# Editing a minibinder against a Conexibacter thioesterase superfamily protein

Target, a Conexibacter thioesterase superfamily protein (possibly one domain of it): MTAGPNGPLRQTLQLRLNDFDVLGHLNQAVYHELLEQGRIALLASASADSNAYVLARVELDYRSEVPVPTPEVTVETGVERVGRSSVRLAQRVLRPDGTLAAEGAAVLVGWDAAERRSRPLSDAEREGLSARLSQAAA

Starting minibinder: QRLFTTRQIKRVVKFVQKYLSSLDVEPGRGRIRLEISPDNLTVYVEYENGNMEFIFDEKGDLVRAVRRELQ

Predicted starting complex, target first:
């Protein structure tokens, strides 16, 4: 049965002093760790095992700096499209005041570790991910 | 052949940031795109006056860097 949420999943993640560079801005490399946490949480919410996917593409626009001290950010992750062997996720990083720090997308590909190649998504995977498609309604 | 982990991606992005800084390219705002395959990680960076493409092999070592100016 479905009724699950259809909008993006939000996750608040704490930042540490070492996450900032010498200029006092959140290190651009750290964004990728934060985004990974969001993808893991989204997959778990769809009953999908993140270990059964590989990351094939990341597109990220850095929109504004996150200055030290900022104690946390919010990562939003939603399903934009479910393909035959892949899923495209839309992701955003927000500062506590709601300002957009970064936005972009990630493509995960179903992975067959034994065959070392992509695999079609199962019906169960497709159903779980499709329940998370964006709610960009009119 | 192994796909890149997030730890490896972080290291690659930090390398790219340092590389761009050595060329006086402003870090911060911009666009980054990562293409990941079993054999390599390609990083595209777009900035004010150009772009760069970096190719890292499966061990995470830089194989090639190409800079293009938009003059």
């Amino acid at each position: 049965m479905t009724a699950g949420p259809n909008g993006p999943l939000r996750q608040t993640l704490q930042l540490r002093l070492n996450d900032f560079d010498v200029l006092g801005h959140l290190n651009q490399a750290v964004y990728h760790e934060l985004l990974e946490q969001g993808r893991i949480a989204l997959l778990a919410s769809a009953s999908a095992d993140s270990n059964a996917y590989v990351l094939a593409r990341v597109e990220l626009d850095y929109r504004s700096e996150v200055p030290v001290p900022t104690p946390e950010v919010t990562v939003e992750t939603g399903v934009e499209r479910v393909g035959r062997s892949s899923v495209r996720l839309a992701q955003r990083v927000l500062r506590p005041d709601g300002t957009l720090a970064a936005e972009g997308a990630a493509v995960l590909v179903g992975w067959d570790a034994a065959e070392r190649r992509s695999r079609p998504l199962s019906d169960a995977e497709r159903e779980g991910l499709s329940a998370r498609l964006s709610q960009a309604a009119a | 052949q192994r796909l890149f982990t997030t730890r490896q991606i972080k290291r690659v992005v930090k390398f790219v940031q340092k590389y761009l800084s050595s060329l006086d390219v402003e870090p911060g705002r911009g666009r980054i795109r990562l293409e990941i395959s079993p054999d390599n990680l390609t990083v595209y960076v777009e900035y004010e006056n150009g772009n760069m493409e970096f190719i890292f092999d499966e061990k995470g070592d830089l194989v090639r860097a190409v800079r293009r100016e938009l003059q």

Nothing was measured: all structures and effects on binding are model predictions.

## L3M and E35R

The variant with L3M and E35R scored far below the starting design. It had no reliable docking pose, so its contacts are unknown. Binder loop residue L3 had packed against target V54, and binder strand residue E35 had formed a salt bridge with target R57. Placing one arginine opposite another probably hurt, though L3M may have contributed.

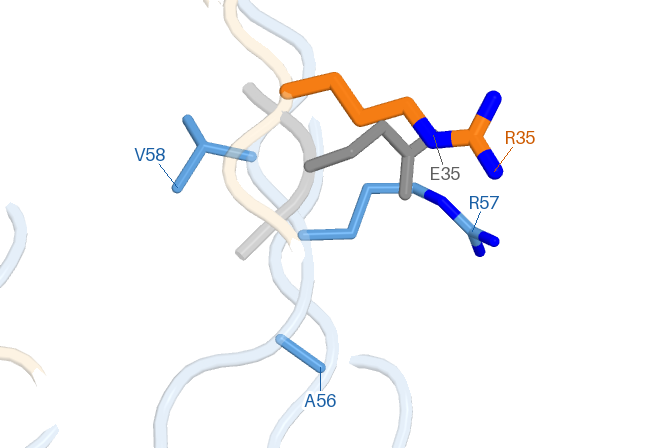
E35R, overlaid on the earlier pose near target A56, R57 and V58, with the old side chain gray, the new one orange and target residues blue. Dashes in these pictures mark polar contacts in a single prediction; only those that persist from model to model count as bonds in the text.

## K10N, P27Q and R33N

Together, K10N, P27Q and R33N were strongly disfavored by the calculation, which found no dependable pose. Previously, the binder's helical K10 had paired with target E33, its loop P27 had grazed target Q28, and its strand R33 had rested on target E59. Which edit mattered was unclear.

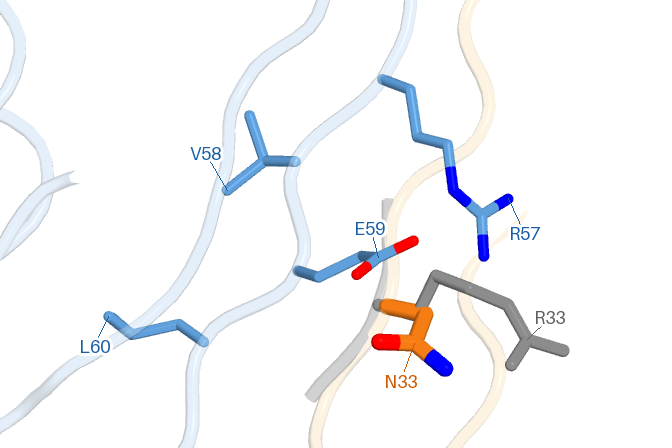
R33N beside target R57, V58, E59 and L60.

## K10I and P38F

K10I with P38F scored about level with the start. Binder I10 traded the salt bridge for packing on target E33 and still touched target A29. Binder loop residue F38 reached target W111, while binder Q17 left target Q28. Gains and losses may have cancelled, and neither edit was kept.

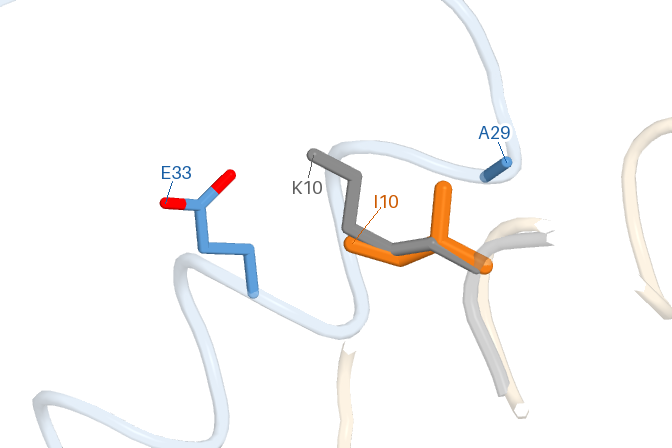
K10I beside target A29 and E33.

## L3F and I36F

Combining L3F and I36F gave a variant predicted to bind better, making it the best design so far. Binder F3 kept target V54 and added W111. Binder F36 retained its backbone hydrogen bond to target A56 and extended its packing from target L55 and A56 to R57. The broad rings plausibly covered this largely nonpolar patch more fully, and binder Q1 also gained contacts with target N51 and W111.

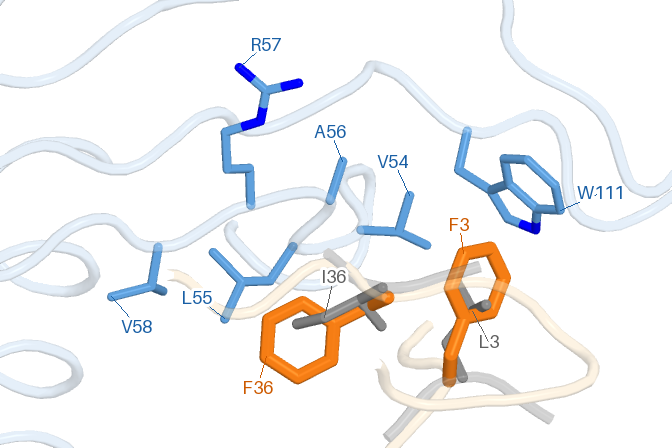
I36F and L3F against target V54 through V58 and W111.

## I9R and E35W

With I9R and E35W, the variant fell far below the best design so far and could not be placed reliably. The binder's helical I9 had packed on target H32. Either burying a charge there or removing the acid opposite target R57 could explain the drop.

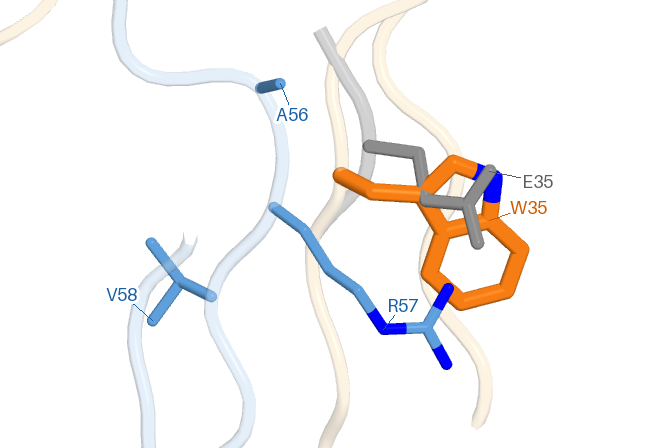
E35W near target A56, R57 and V58.

## Q17M and E35D

The calculation favored Q17M with E35D, and both were carried forward. On the binder helix, M17 kept target Q28 and also reached Y62, whose ring suits a flexible, nonpolar neighbor. The shorter binder D35 preserved the salt bridge to target R57. The added packing may explain the gain, but the edits were not separated.

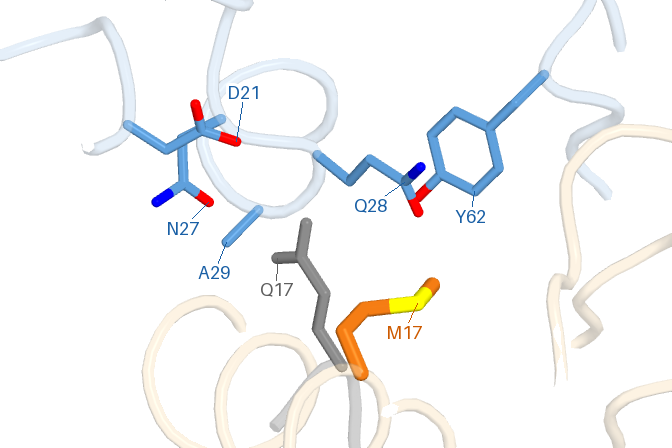
Q17M among target D21, N27, Q28, A29 and Y62.

## S22A, G28V and R29G

The variant carrying S22A, G28V and R29G scored above the best design so far and replaced it. Binder loop residue G28 had only brushed target Y62, whereas valine packed against target S64 and E65. Binder G29 and G30 both gained backbone hydrogen bonds to target Y62, suggesting that the strand pairing had lengthened. Binder position 22, in the helix, had no lasting target contact before or after.

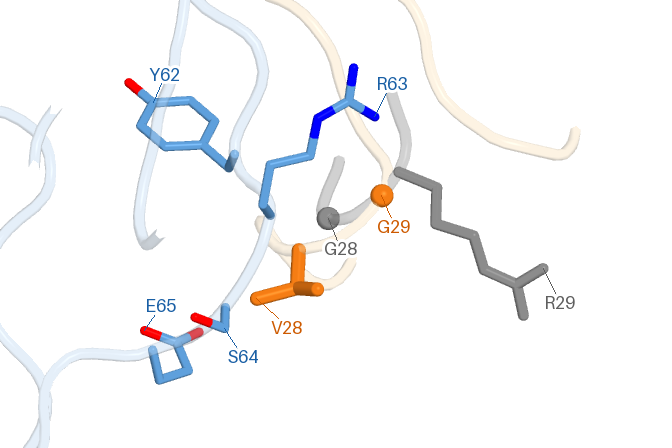
G28V and R29G beside target Y62, R63, S64 and E65.

## K10M, M17E and F36I

K10M, M17E and F36I together were predicted to bind much worse. Binder M10 gave up the salt bridge to target E33. Binder E17 lost target Y62 and brought a negative charge close to target D21, while binder I36 no longer reached target R57 and V58. Repulsion and reduced packing were both plausible causes.

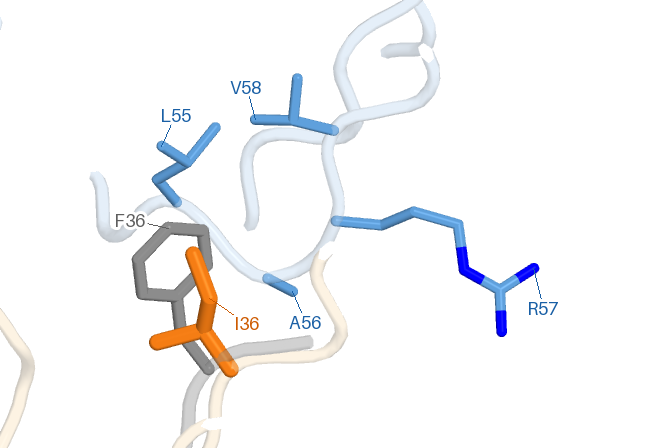
F36I against target L55, A56, R57 and V58.

## K14M and D35I

Pairing K14M with D35I put the variant far below the best design so far. On the binder helix, M14 packed on target A29 as lysine had. Binder I35 touched target R57 but could not form a salt bridge, and binder R33 lost contact with that arginine. The missing acid was the likelier cause, since every variant lacking one here fared badly.

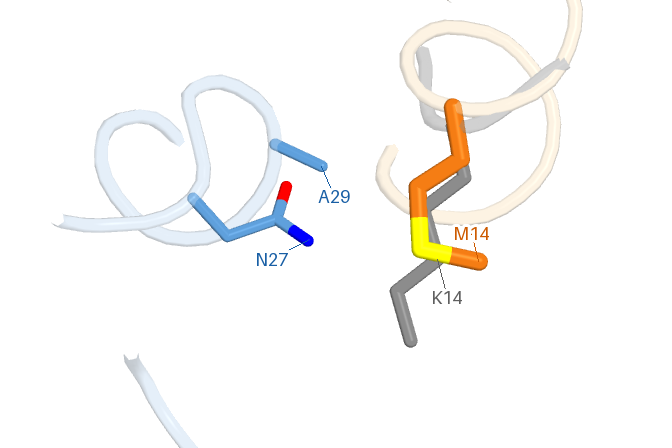
K14M near target N27 and A29.

## R2G, K14N and G30T

R2G, K14N and G30T were jointly favored by the calculation, giving a new best design so far. Binder N14 exchanged packing on target A29 for a hydrogen bond to target N27. Binder T30 kept its backbone bond to target Y62, and threonine generally suits strands better than glycine. These changes may have outweighed the loss of a salt bridge between binder loop residue R2 and target E36, and of binder Q1's contacts with target N51 and W111.

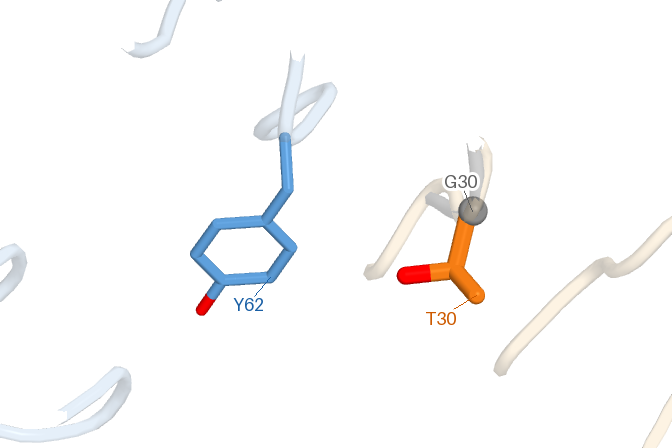
G30T beside target Y62.

## Q1S, T6V and K10M

Q1S, T6V and K10M left predicted binding about unchanged and were not kept. At the binder's tip, S1 settled against target N51, which glutamine had only skimmed. In the binder helix, V6 replaced a hydrogen bond to target E36 with packing, and M10 traded the target E33 salt bridge for contact with target V30.

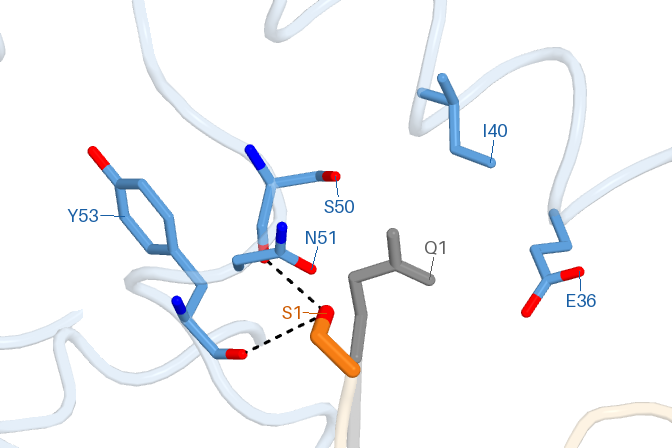
Q1S near target E36, I40, S50, N51 and Y53.

## F3M and I9R

The F3M and I9R variant scored below the best design so far. Binder M3 lost target W111 and scarcely reached V54. Binder R9 left target H32, touching L55 and forming a salt bridge with E36, but it also lay near the positive target R39. Binder F36 lost target R57 as well. The new ion pair apparently did not compensate.

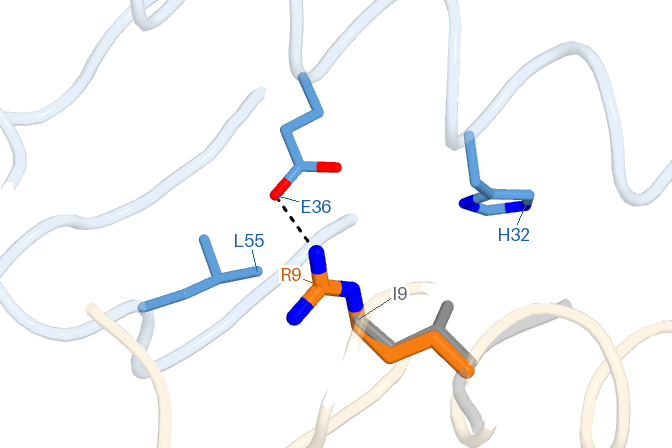
I9R among target H32, E36 and L55.

## T6V and K10M

Without the serine edit, T6V and K10M again scored level with the best design so far and were set aside. Binder V6 packed on target E33 and E36, and binder M10 on target A29, V30 and E33. Nonpolar contact thus seemed an adequate substitute for the polar bonds, and Q1S appeared to have made little difference.

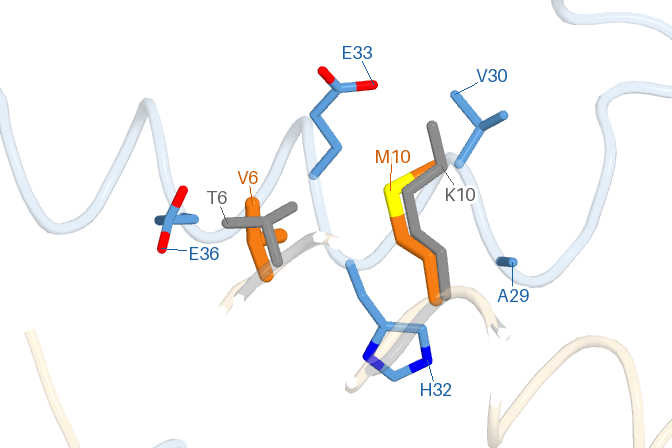
K10M and T6V against target A29, V30, H32, E33 and E36.

## P27L and G29Y

The calculation disfavored P27L with G29Y. Binder L27 packed on target Q28 as proline had, but binder Y29 lost the backbone bond to target Y62, and binder V28 slipped off target R63 and S64. This stretch may need the backbone shapes that proline and glycine provide.

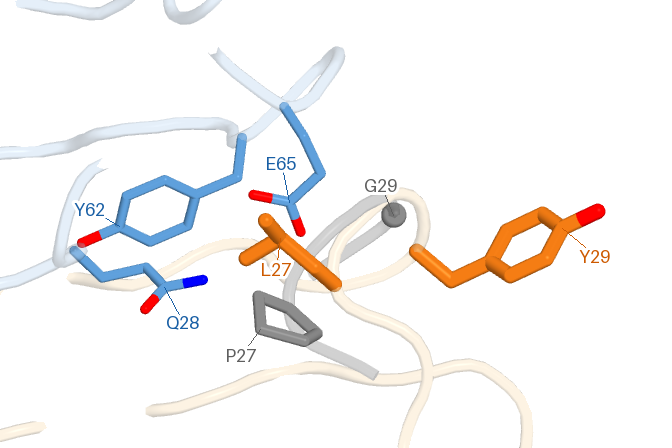
P27L and G29Y near target Q28, Y62 and E65.

## R31L and R33V

R31L and R33V made no clear difference to predicted binding and were not adopted. On the binder strand, L31 lost the salt bridge to target D61 but packed on it and on target L60. Binder V33 stayed against target E59 and removed a positive charge near target R57. That relief may have offset the lost bridge.

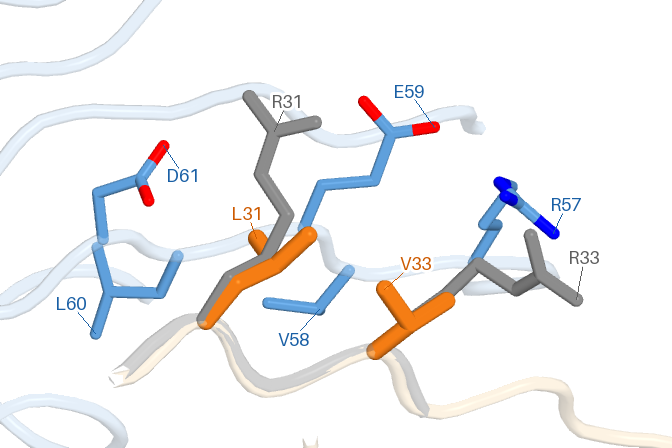
R33V and R31L along target R57 through D61.

## K10M, V13M and R64E

The variant with K10M, V13M and R64E roughly tied the best design so far, which was retained. Binder M10 again swapped its salt bridge for wider packing. The binder's helical M13 touched target A29 and H32, just as valine had, and binder position 64, on a separate strand, made no sustained target contact.

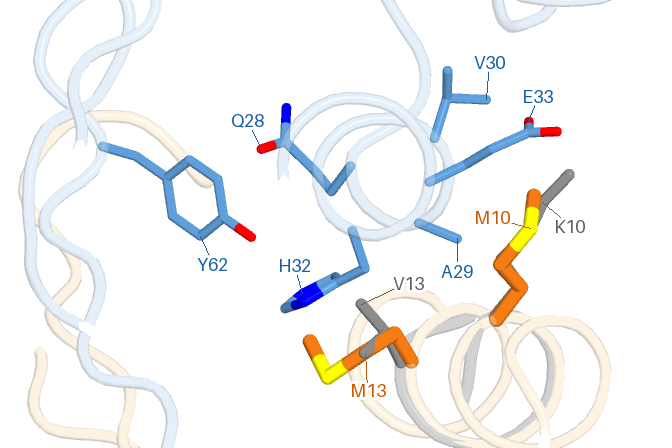
V13M and K10M among target Q28, A29, V30, H32, E33 and Y62.

## Q1S and V66E

Q1S with V66E was neither favored nor disfavored, and neither edit was kept. Binder S1 formed hydrogen bonds to the backbone of target S50 and Y53, while binder strand position 66 remained off the interface. Bonds made by a flexible chain end may be worth little.

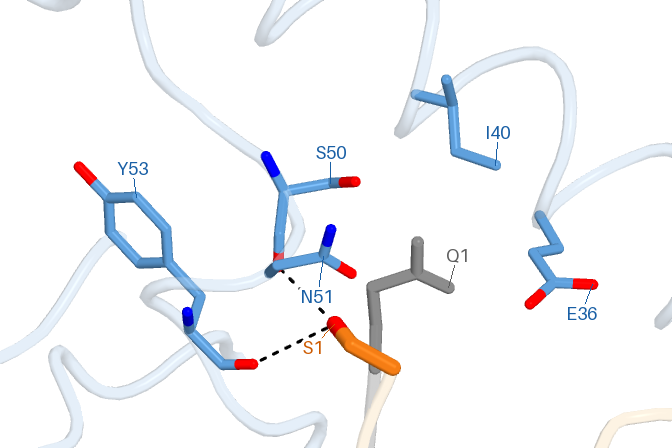
Q1S beside target E36, I40, S50, N51 and Y53.

## The resulting design and what the target wants

The best design overall carried R2G, L3F, K14N, Q17M, S22A, G28V, R29G, G30T, E35D and I36F. It scored far above the start, with a confidently predicted interface.

Final sequence: QGFFTTRQIKRVVNFVMKYLSALDVEPVGTRIRLDFSPDNLTVYVEYENGNMEFIFDEKGDLVRAVRRELQ

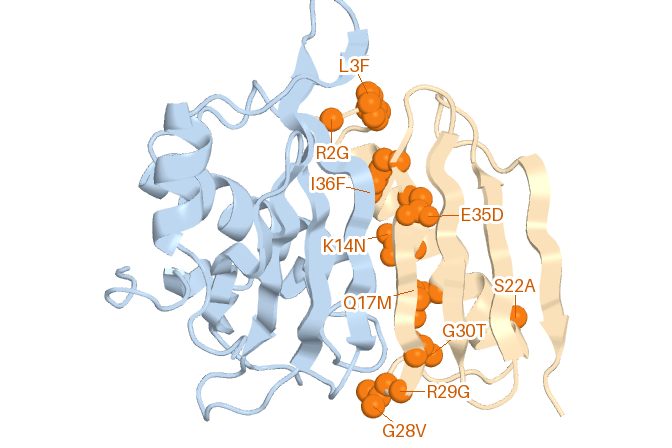
The final complex, with the target pale blue, the binder pale orange and side chains that differ from the start as orange spheres.

The predictions favored a binder strand, residues 29 to 36, whose backbone paired with target Y62, L60, V58 and A56, with binder I32 packed on target L60 and Y62. They preferred an acid at binder position 35 opposite target R57, and phenylalanines at binder positions 3 and 36 over target V54 through V58 and W111. Binder P27, V28 and G29 suited the strand's approach to target Y62 through E65.

On the binder helix, the predictions favored nonpolar residues at 9 and 13 against target H32, asparagine at 14 beside target N27, and methionine at 17 by target Q28. Binder positions 6, 10, 31 and 33 tolerated nonpolar replacements without gain.

The calculation argued against losing the acid at binder position 35, shrinking either phenylalanine, or introducing arginine at 9, glutamate at 17 or tyrosine at 29. Because edits always came in groups, each of these preferences remains an inference.